# Editing a minibinder against a MerR family regulator

The starting design is a 73-residue minibinder whose target is a MerR family transcriptional regulator from Acidaminococcus. Every structure and binding change described here is a computational prediction, not an experimental observation.

Target sequence: MINNKLTIGQMAKINHTTVSTLRLYERLGLLVPATINPENGYRYYDMEQSAVFHTIQTCTLLGLSLKEIESLVETNSFSMIDKMYHEKLEQVKAQIQQLSLQRHMLCKALNGLERYLSLPPEGTFTLQFLHSEYVYSEPADRDYFHEDFGSYLYGISLLYDHLESIHIPARYQFFTGFTMGMANFLEHRYHASQLEAYVDEIYGERPQVLKRKGRLCFCTYVDDFAKLDGALEAMADHCRKNHLQVDGDLICRLLSNIASDDFRRPQPFLRLQIPVLVEPQQKSVNEQPKGREEEVQ

Starting binder sequence: MSDKFYSLFVTFDPDSDEATIAEAKAYDKDGKEIEEDEEAKEMKELLEKGDKKFDDYFDIIERYVKLLEKKDE

A model of the two together, with the target as the first chain:
């Protein structure tokens, strides 16, 4: 058998690493030269010691710390190695979850910004599919349809305190809104019933968080809380004139809380939204209007 | 959320109920538009055909809403 004595430089080259790394491994006792020349201090490795280097390198690629690798080198037990790999796997799973949350939040922020920049002017009516959301909802402590923006922001600070108390961090600055029961909207009793935060889907298994299904919604927009009553009346008139069938609670959503042309100026931008049914036109024998007929549900 | 999502965005003139702005686009999970999505292209073409009122859009909207609801689950 050929005895290949390798200098530290040759060992580093063959194993695609650095002399610094090999010196570190020597200091830690992970990979020690086979011989050290007493006259010049030169370190010599056997070619077979590349197997130990490859083992250390594999552990590094799996994300083990040098301290964890020291423990593996000192243990001679597959059950201890198995335990350490399972612990590392759980650590990696937690890191993936954290990074997935960050990516999700950035995607939502980019989507919100792009949609905000393309929103129609206030007072415009739209028909829009609004996607499902995860919602934390609580009874409104005041009538937000008849409050100002400052009072709303104070109410939101209390809502965020409640989210923190159930371990949903409010530092994520969730979008928010408030609701009105369908019957109250249709009967012109404009009163807030729920105050809401739209939380990330990672909280979807929490018992306090509900998934609101995506719906086709009739929408309008205002830039001032003082305009909400007029906008609600305009929505109700438009639904009646166009025979839109309302099929759920009205939601007022804060889309932005600062002016688009001055980030220092507080300016709400609110969407009023109400789910509607898309139903075939029905003909009534007892009623013969020309055009679309309203379906009773 | 699914691998992609679709927007449907129709603006109506408050006096005439005619569509003034229409958008039907597909986006990937990162919010980037998928410009070659067949379903979004078909819907956009249908929404842009002719001078249409809300009732004329009814069957088109119903078909697209069912797609959007399925994709949203």
């Amino acid at each position: 058998m050929i005895n290949n004595k390798l200098t530290i430089g040759q060992m580093a080259k063959i194993n695609h690493t650095t002399v610094s790394t090999l010196r570190l491994y020597e200091r830690l006792g992970l990979l020690v030269p086979a011989t050290i020349n007493p006259e010049n201090g030169y370190r010599y490795y056997d070619m077979e010691q590349s197997a130990v280097f490859h083992t250390i390198q594999t552990c590094t690629l799996l994300g083990l710390s040098l301290k964890e690798i020291e423990s593996l080198v000192e243990t001679n037990s597959f059950s201890m190695i198995d335990k350490m790999y399972h612990e590392k796997l759980e650590q990696v799973k937690a890191q993936i979850q954290q990074l997935s949350l960050q990516r999700h939040m950035l995607c939502k922020a980019l989507n919100g910004l792009e949609r905000y920049l393309s929103l129609p002017p206030e007072g415009t009516f739209t028909l829009q599919f609004l996607h499902s959301e995860y919602v934390y909802s609580e009874p409104a402590d005041r009538d937000y349809f008849h409050e100002d923006f400052g009072s709303y922001l104070y109410g939101i600070s209390l809502l965020y305190d409640h989210l923190e108390s159930i371990h949903i961090p409010a530092r994520y600055q969730f979008f928010t809104g408030f609701t009105m029961g369908m019957a109250n909207f249709l009967e012109h009793r404009y009163h807030a019933s729920q105050l809401e935060a739209y939380v990330d889907e990672i909280y979807g298994e929490r018992p306090q968080v509900l998934k609101r299904k995506g719906r086709l919604c009739f929408c309008t927009y205002v830039d001032d809380f003082a305009k909400l009553d007029g906008a609600l009346e305009a929505m109700a008139d438009h639904c009646r004139k166009n025979h839109l069938q309302v099929d759920g609670d009205l939601i007022c959503r804060l889309l932005s809380n600062i002016a688009s042309d001055d980030f220092r100026r507080p300016q709400p931008f609110l969407r009023l939204q109400i789910p509607v049914l898309v139903e075939p036109q029905q003909k009534s024998v007892n009623e013969q209007p020309k055009g679309r007929e309203e379906e009773v549900q | 959320m699914s691998d992609k999502f679709y927007s449907l965005f129709v603006t109506f003139d408050p006096d005439s109920d005619e569509a003034t702005i229409a958008e039907a686009k597909a986006y990937d999970k990162d919010g980037k538009e998928i410009e070659e999505d067949e379903e979004a292209k078909e819907m956009k073409e249908l929404l842009e055909k002719g001078d249409k009122k809300f009732d004329d859009y009814f069957d088109i909207i119903e078909r697209y809403v069912k797609l959007l609801e399925k994709k949203d689950e």

The binder lays its first strand alongside a target strand. Binder Leu8, Val10 and Phe12 form backbone hydrogen bonds with target Phe129, Leu127 and Phe125, respectively. The binder's second helix covers a neighboring hydrophobic surface made of target Leu127, Phe129, Leu216, Leu244 and Val278. Among the polar contacts, binder Asp30 forms a salt bridge with target Arg103, and binder Asp72 hydrogen-bonds to target Ser132.

Each candidate is built on the best design so far, called the baseline, and compared with it.

## Met1 to Arg and Glu62 to Phe

Binder Met1 has no stable target contact, while Glu62, in the second helix, rests against target Val278. Changing Met1 to Arg and Glu62 to Phe makes predicted binding essentially no different, so the baseline stays.

Arg1 finds no partner. Phe62 keeps Val278 and adds target Pro280, while binder Phe54 and Asp59 pick up target His238 and Gln281, respectively. Extra contacts do not necessarily improve a design.

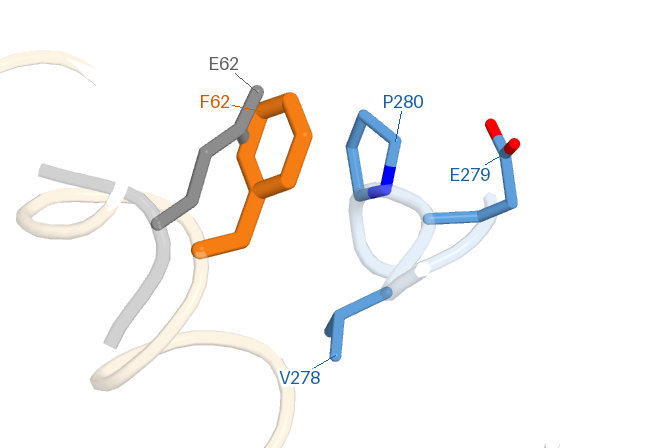
Glu62 to Phe, with the old side chain in gray, the new one in orange, and target Val278, Glu279 and Pro280 in blue. Here and below, any dashes link polar atoms that lie close in one sampled model; the text counts only contacts that most of the models share.

## Leu8 to Pro

This candidate changes binder Leu8 to Pro, where the first strand pairs with the backbone of target Phe129. Predicted affinity decreases relative to the baseline, and the edit is dropped.

The model cannot place this binder reliably. Proline lacks an amide hydrogen and restricts the backbone, so it probably disrupts the strand pairing.

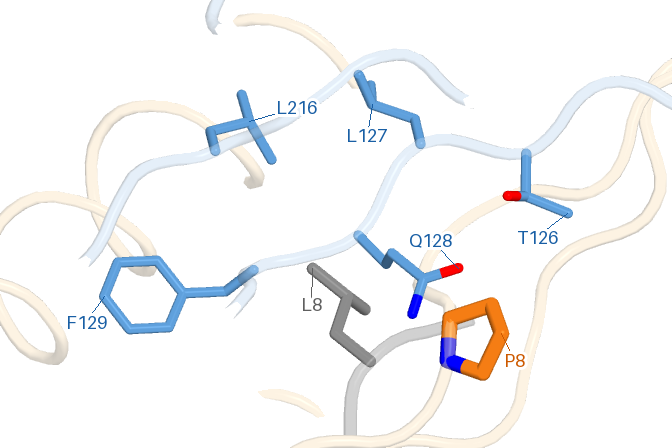
Leu8 to Pro beside target Thr126 through Phe129 and Leu216.

## Phe5 to Val and Leu8 to Asp

In the binder's first strand, Phe5 leans on target His131 and Leu8 pairs with target Phe129. Applied to the baseline, Phe5 to Val with Leu8 to Asp disfavors binding in the model. Neither is kept.

No dependable bound arrangement emerges. Aspartate is a poor strand former and would bring charge near a hydrophobic surface, though losing the Phe5 ring may also matter.

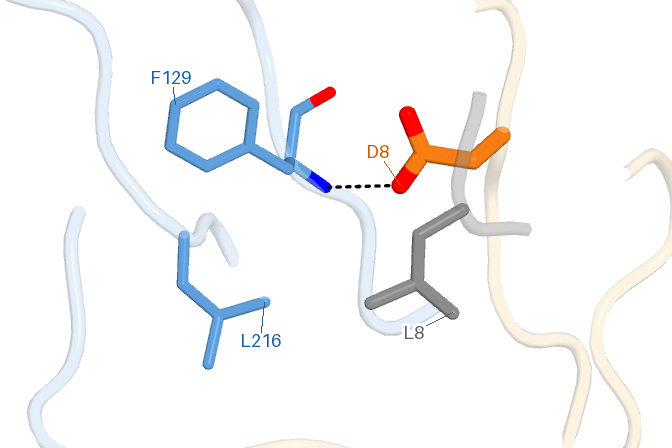
Leu8 to Asp with target Phe129 and Leu216.

## Phe9 to His and Glu73 to Asp

Binder Phe9, on the first strand, touches target Pro120, Thr126 and Gln128, and the terminal Glu73 grazes target Lys213. Incorporating Phe9 to His and Glu73 to Asp is predicted to leave affinity about the same, and the baseline stands.

His9 retains Thr126 and Gln128 but loses Pro120, and Asp73 has no lasting contact. Position 9 appears to tolerate a more polar side chain.

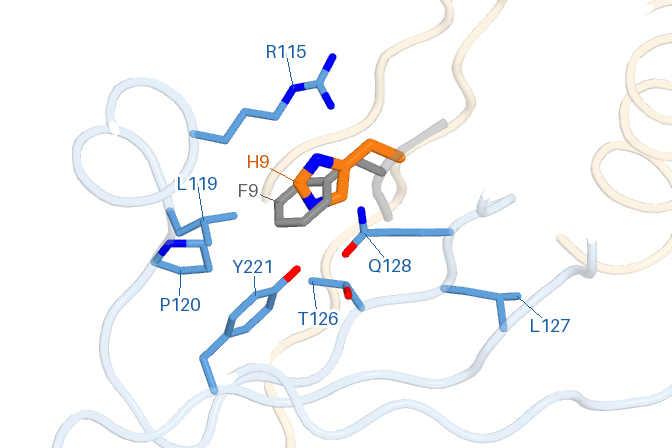
Phe9 to His among target residues including Pro120, Thr126 and Gln128.

## Glu62 to Arg

Binder Glu62 lies against target Val278, next to the acidic Glu279. Here is the call for Glu62 to Arg: predicted binding is up, and the edit joins the baseline.

Arg62 touches both target residues. Binder Val65 also reaches Val278, and binder Lys66 forms a salt bridge with Glu279. Since uncharged phenylalanine brought no gain in its candidate, a positive charge near Glu279 is a plausible explanation.

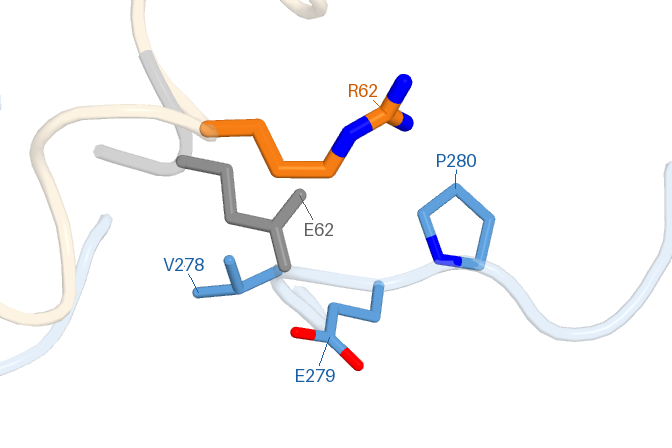
Glu62 to Arg with target Val278, Glu279 and Pro280.

## Phe58 to His and Lys66 to Met

In the binder's second helix, Phe58 now contacts target Leu216, Leu244 and Pro280, and Lys66 pairs with target Glu279. The computed affinity of the variant with Phe58 to His and Lys66 to Met comes out behind the baseline. Both edits are discarded.

His58 only brushes the target, Met66 makes no stable contact, and binder Ile61 and Val65 lose target Leu127 and Val278, respectively. A polar ring probably suits this hydrophobic patch poorly, although its effect cannot be separated from that of the lost salt bridge.

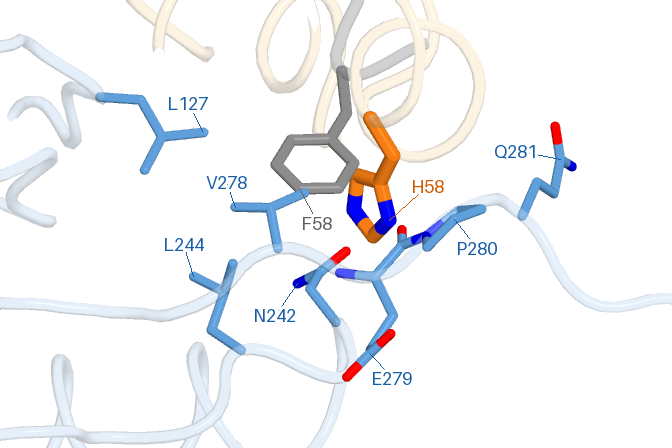
Phe58 to His with target residues including Asn242, Leu244, Val278 and Pro280.

## Phe12 to Trp and Arg62 to Lys

Binder Phe12 pairs with target Phe125 and lies against Leu127, while binder Arg62 meets target Val278 and Glu279. Changing Phe12 to Trp and Arg62 to Lys makes predicted binding weaker, so the baseline is unchanged.

The binder's placement becomes uncertain. Tryptophan may be too bulky for this strand position, or lysine may be an imperfect substitute for arginine despite sharing its charge.

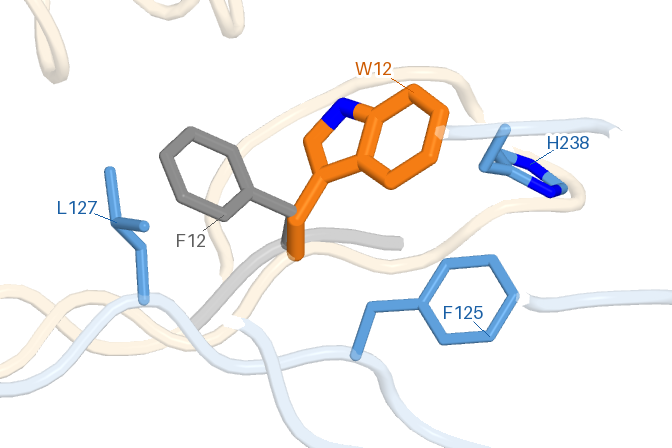
Phe12 to Trp with target Phe125, Leu127 and His238.

## Phe58 to Leu

This variant changes only binder Phe58 to Leu, replacing the ring that touches target Leu216, Leu244 and Pro280. Modelled affinity roughly matches the baseline, and the candidate is not adopted.

Leu58 contacts target Leu244 and Val278. Binder Val65 loses target Leu216, and the Lys66 salt bridge disappears without a clear net cost. Position 58 seems to need hydrophobic character more than an aromatic ring.

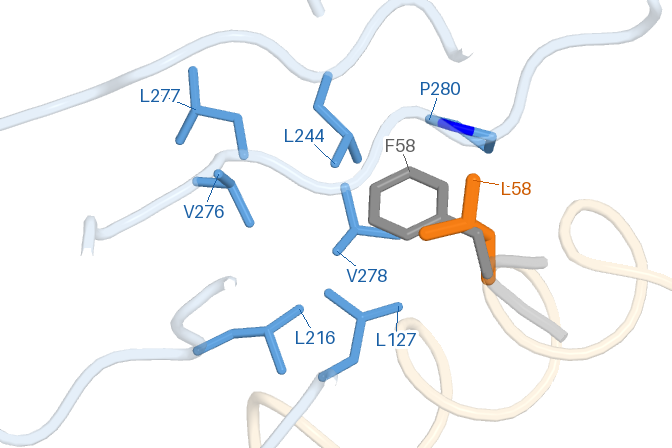
Phe58 to Leu among target residues including Leu216, Leu244, Val278 and Pro280.

## Phe12 to Ser and Asp17 to Pro

Binder Phe12 meets target Phe125 and Leu127, and Asp17, in the following loop, skims target His238, Lys241 and Asn242. Applied to the baseline, Phe12 to Ser with Asp17 to Pro strongly disfavors predicted binding. Neither is carried forward.

There is no trustworthy complex to inspect. Serine would remove hydrophobic cover from Leu127 and proline could distort the loop, so either or both may be responsible.

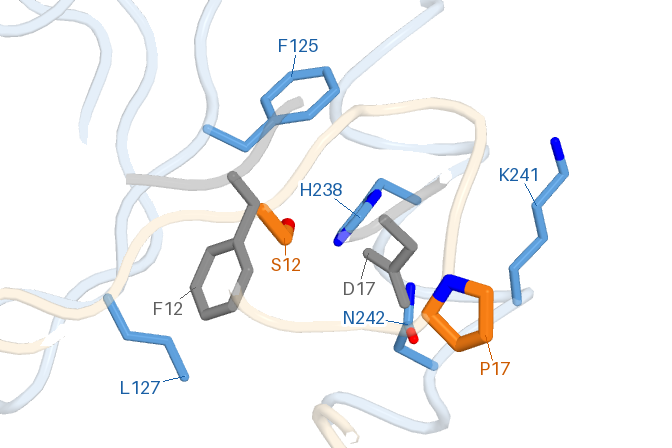
Phe12 to Ser and Asp17 to Pro with target Phe125, Leu127, His238, Lys241 and Asn242.

## Phe5 to Lys and Phe9 to Arg

Binder Phe5 touches target His131, and Phe9 sits against target Leu119, Pro120, Thr126 and Gln128. Incorporating Phe5 to Lys and Phe9 to Arg is predicted to boost affinity, and both enter the baseline.

Lys5 still touches His131. Arg9 keeps Thr126 and Gln128 and hydrogen-bonds to the backbone and side chain of target Ser118. Elsewhere, binder Phe12 settles against target Phe125, while binder Arg62 and Lys66 let go of target Glu279. Arginine's long stem and polar tip plausibly suit this partly polar site, but Lys5 may share the credit.

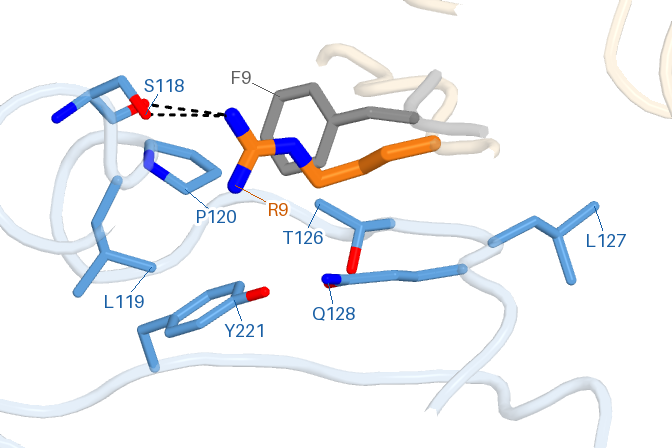
Phe9 to Arg with target residues including Ser118, Pro120, Thr126 and Gln128.

## Glu48 to Asp and Val65 to Leu

Glu48, in the binder's first helix, has no regular target partner, while Val65, in the second, contacts target Leu216 and Val278. For Glu48 to Asp with Val65 to Leu, the model's call is that binding is up. Both are kept.

Asp48 also stays out of contact. Leu65 retains Val278 and trades Leu216 for target Phe129. Its longer hydrophobic side chain is the likelier cause, though neither edit is tested alone.

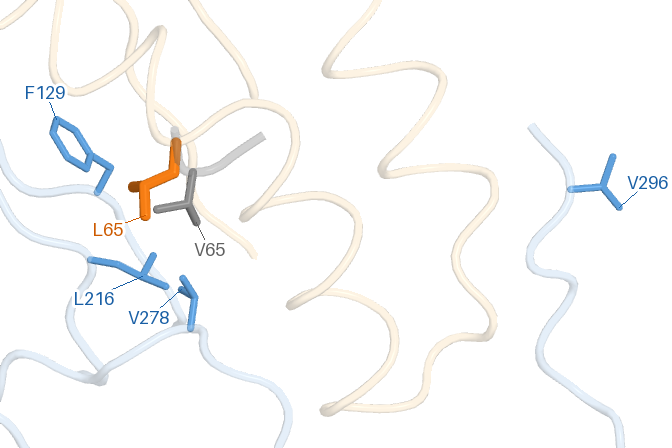
Val65 to Leu with target Phe129, Leu216, Val278 and Val296.

## Leu8 to Glu and Asp51 to Glu

Binder Leu8 pairs with the backbone of target Phe129, whereas Asp51 lies in a loop without steady contact. The predicted affinity of the variant with Leu8 to Glu and Asp51 to Glu comes out far behind the baseline, and both edits are dropped.

The model finds no convincing placement. Every candidate that replaces Leu8 has now fared worse, which suggests that this position needs an uncharged side chain compatible with a strand. A contribution from Glu51 cannot be excluded.

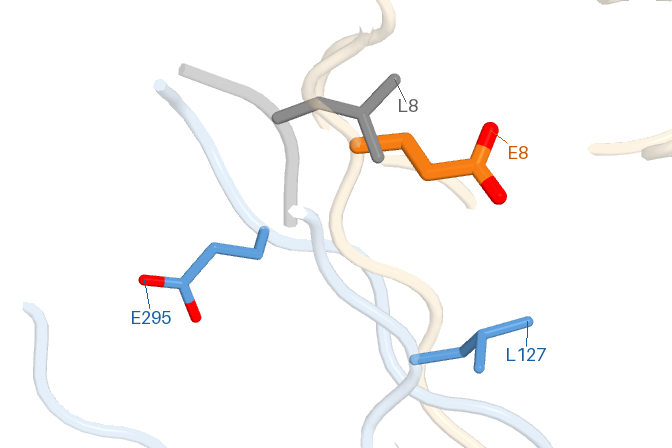
Leu8 to Glu with target Leu127 and Glu295.

## Asp17 to Asn and Phe58 to Leu

In this baseline, binder Asp17 hydrogen-bonds to target His238 and Asn242, and binder Phe58 rests on target Leu127 and Leu244. Changing Asp17 to Asn and Phe58 to Leu makes predicted binding stronger, and the pair is adopted.

Asn17 keeps the bond to Asn242, while Leu58 holds both leucines and adds target Val278. Leu58 alone was neutral earlier, so the gain may come from removing the loop's charge or from leucine fitting the altered baseline better. The contacts do not settle which.

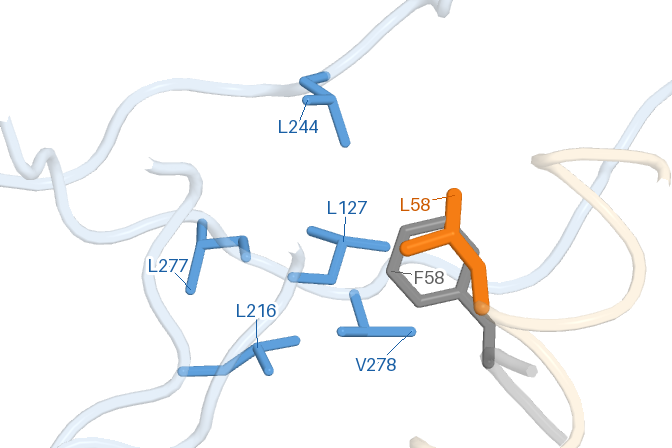
Phe58 to Leu with target Leu127, Leu216, Leu244, Leu277 and Val278.

## Leu46 to Ser and Leu67 to Phe

This variant changes Leu46 to Ser in the binder's first helix and Leu67 to Phe in its second. Neither leucine consistently touches the target. Computed affinity increases relative to the baseline, and both edits are kept.

The new residues make no stable target contact either, so contacts do not explain the gain. An effect on the binder's own fold is possible.

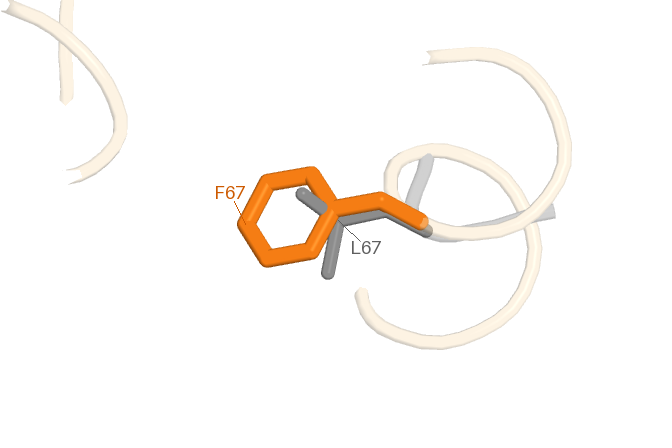
Leu67 to Phe, with no target residue close enough to be drawn.

## The resulting design

That last candidate is the best overall, with predicted binding far better than the starting design's. It carries Phe5 to Lys, Phe9 to Arg, Asp17 to Asn, Leu46 to Ser, Glu48 to Asp, Phe58 to Leu, Glu62 to Arg, Val65 to Leu and Leu67 to Phe.

Final binder sequence: MSDKKYSLRVTFDPDSNEATIAEAKAYDKDGKEIEEDEEAKEMKESLDKGDKKFDDYLDIIRRYLKFLEKKDE

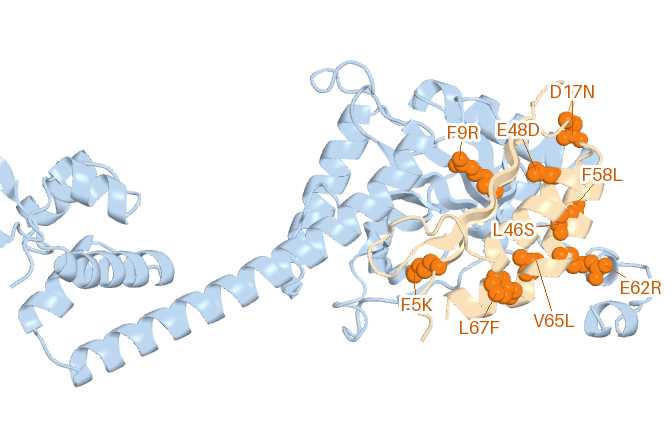
The final complex, with the target in pale blue, the binder in pale orange and side chains that differ from the start as orange spheres.

## What this target wants from a binder

The predictions favor an intact strand, with binder Leu8, Val10 and Phe12 paired to target Phe129, Leu127 and Phe125. They disfavor candidates with proline or an acidic residue at position 8, or with serine or tryptophan at 12, although only the proline was tested alone.

Along the binder's second helix, they favor hydrophobic side chains at 54, 58, 61, 65 and 68, covering target Leu127, Phe129, Leu216 and Leu244. Leucine or phenylalanine serves at 58, where histidine looks best avoided, and leucine at 65 accompanies a gain.

Around this core, the predictions favor arginine over glutamate at binder position 62, near target Val278 and Glu279. Paired edits also support Arg9 reaching target Ser118 and Asn17 facing target Asn242, while casting doubt on proline at 17. Binder Asp30 and Asp72 retain their polar links to target Arg103 and Ser132, but like positions 10, 54, 61 and 68, they were never varied, so their importance is inferred from contacts alone.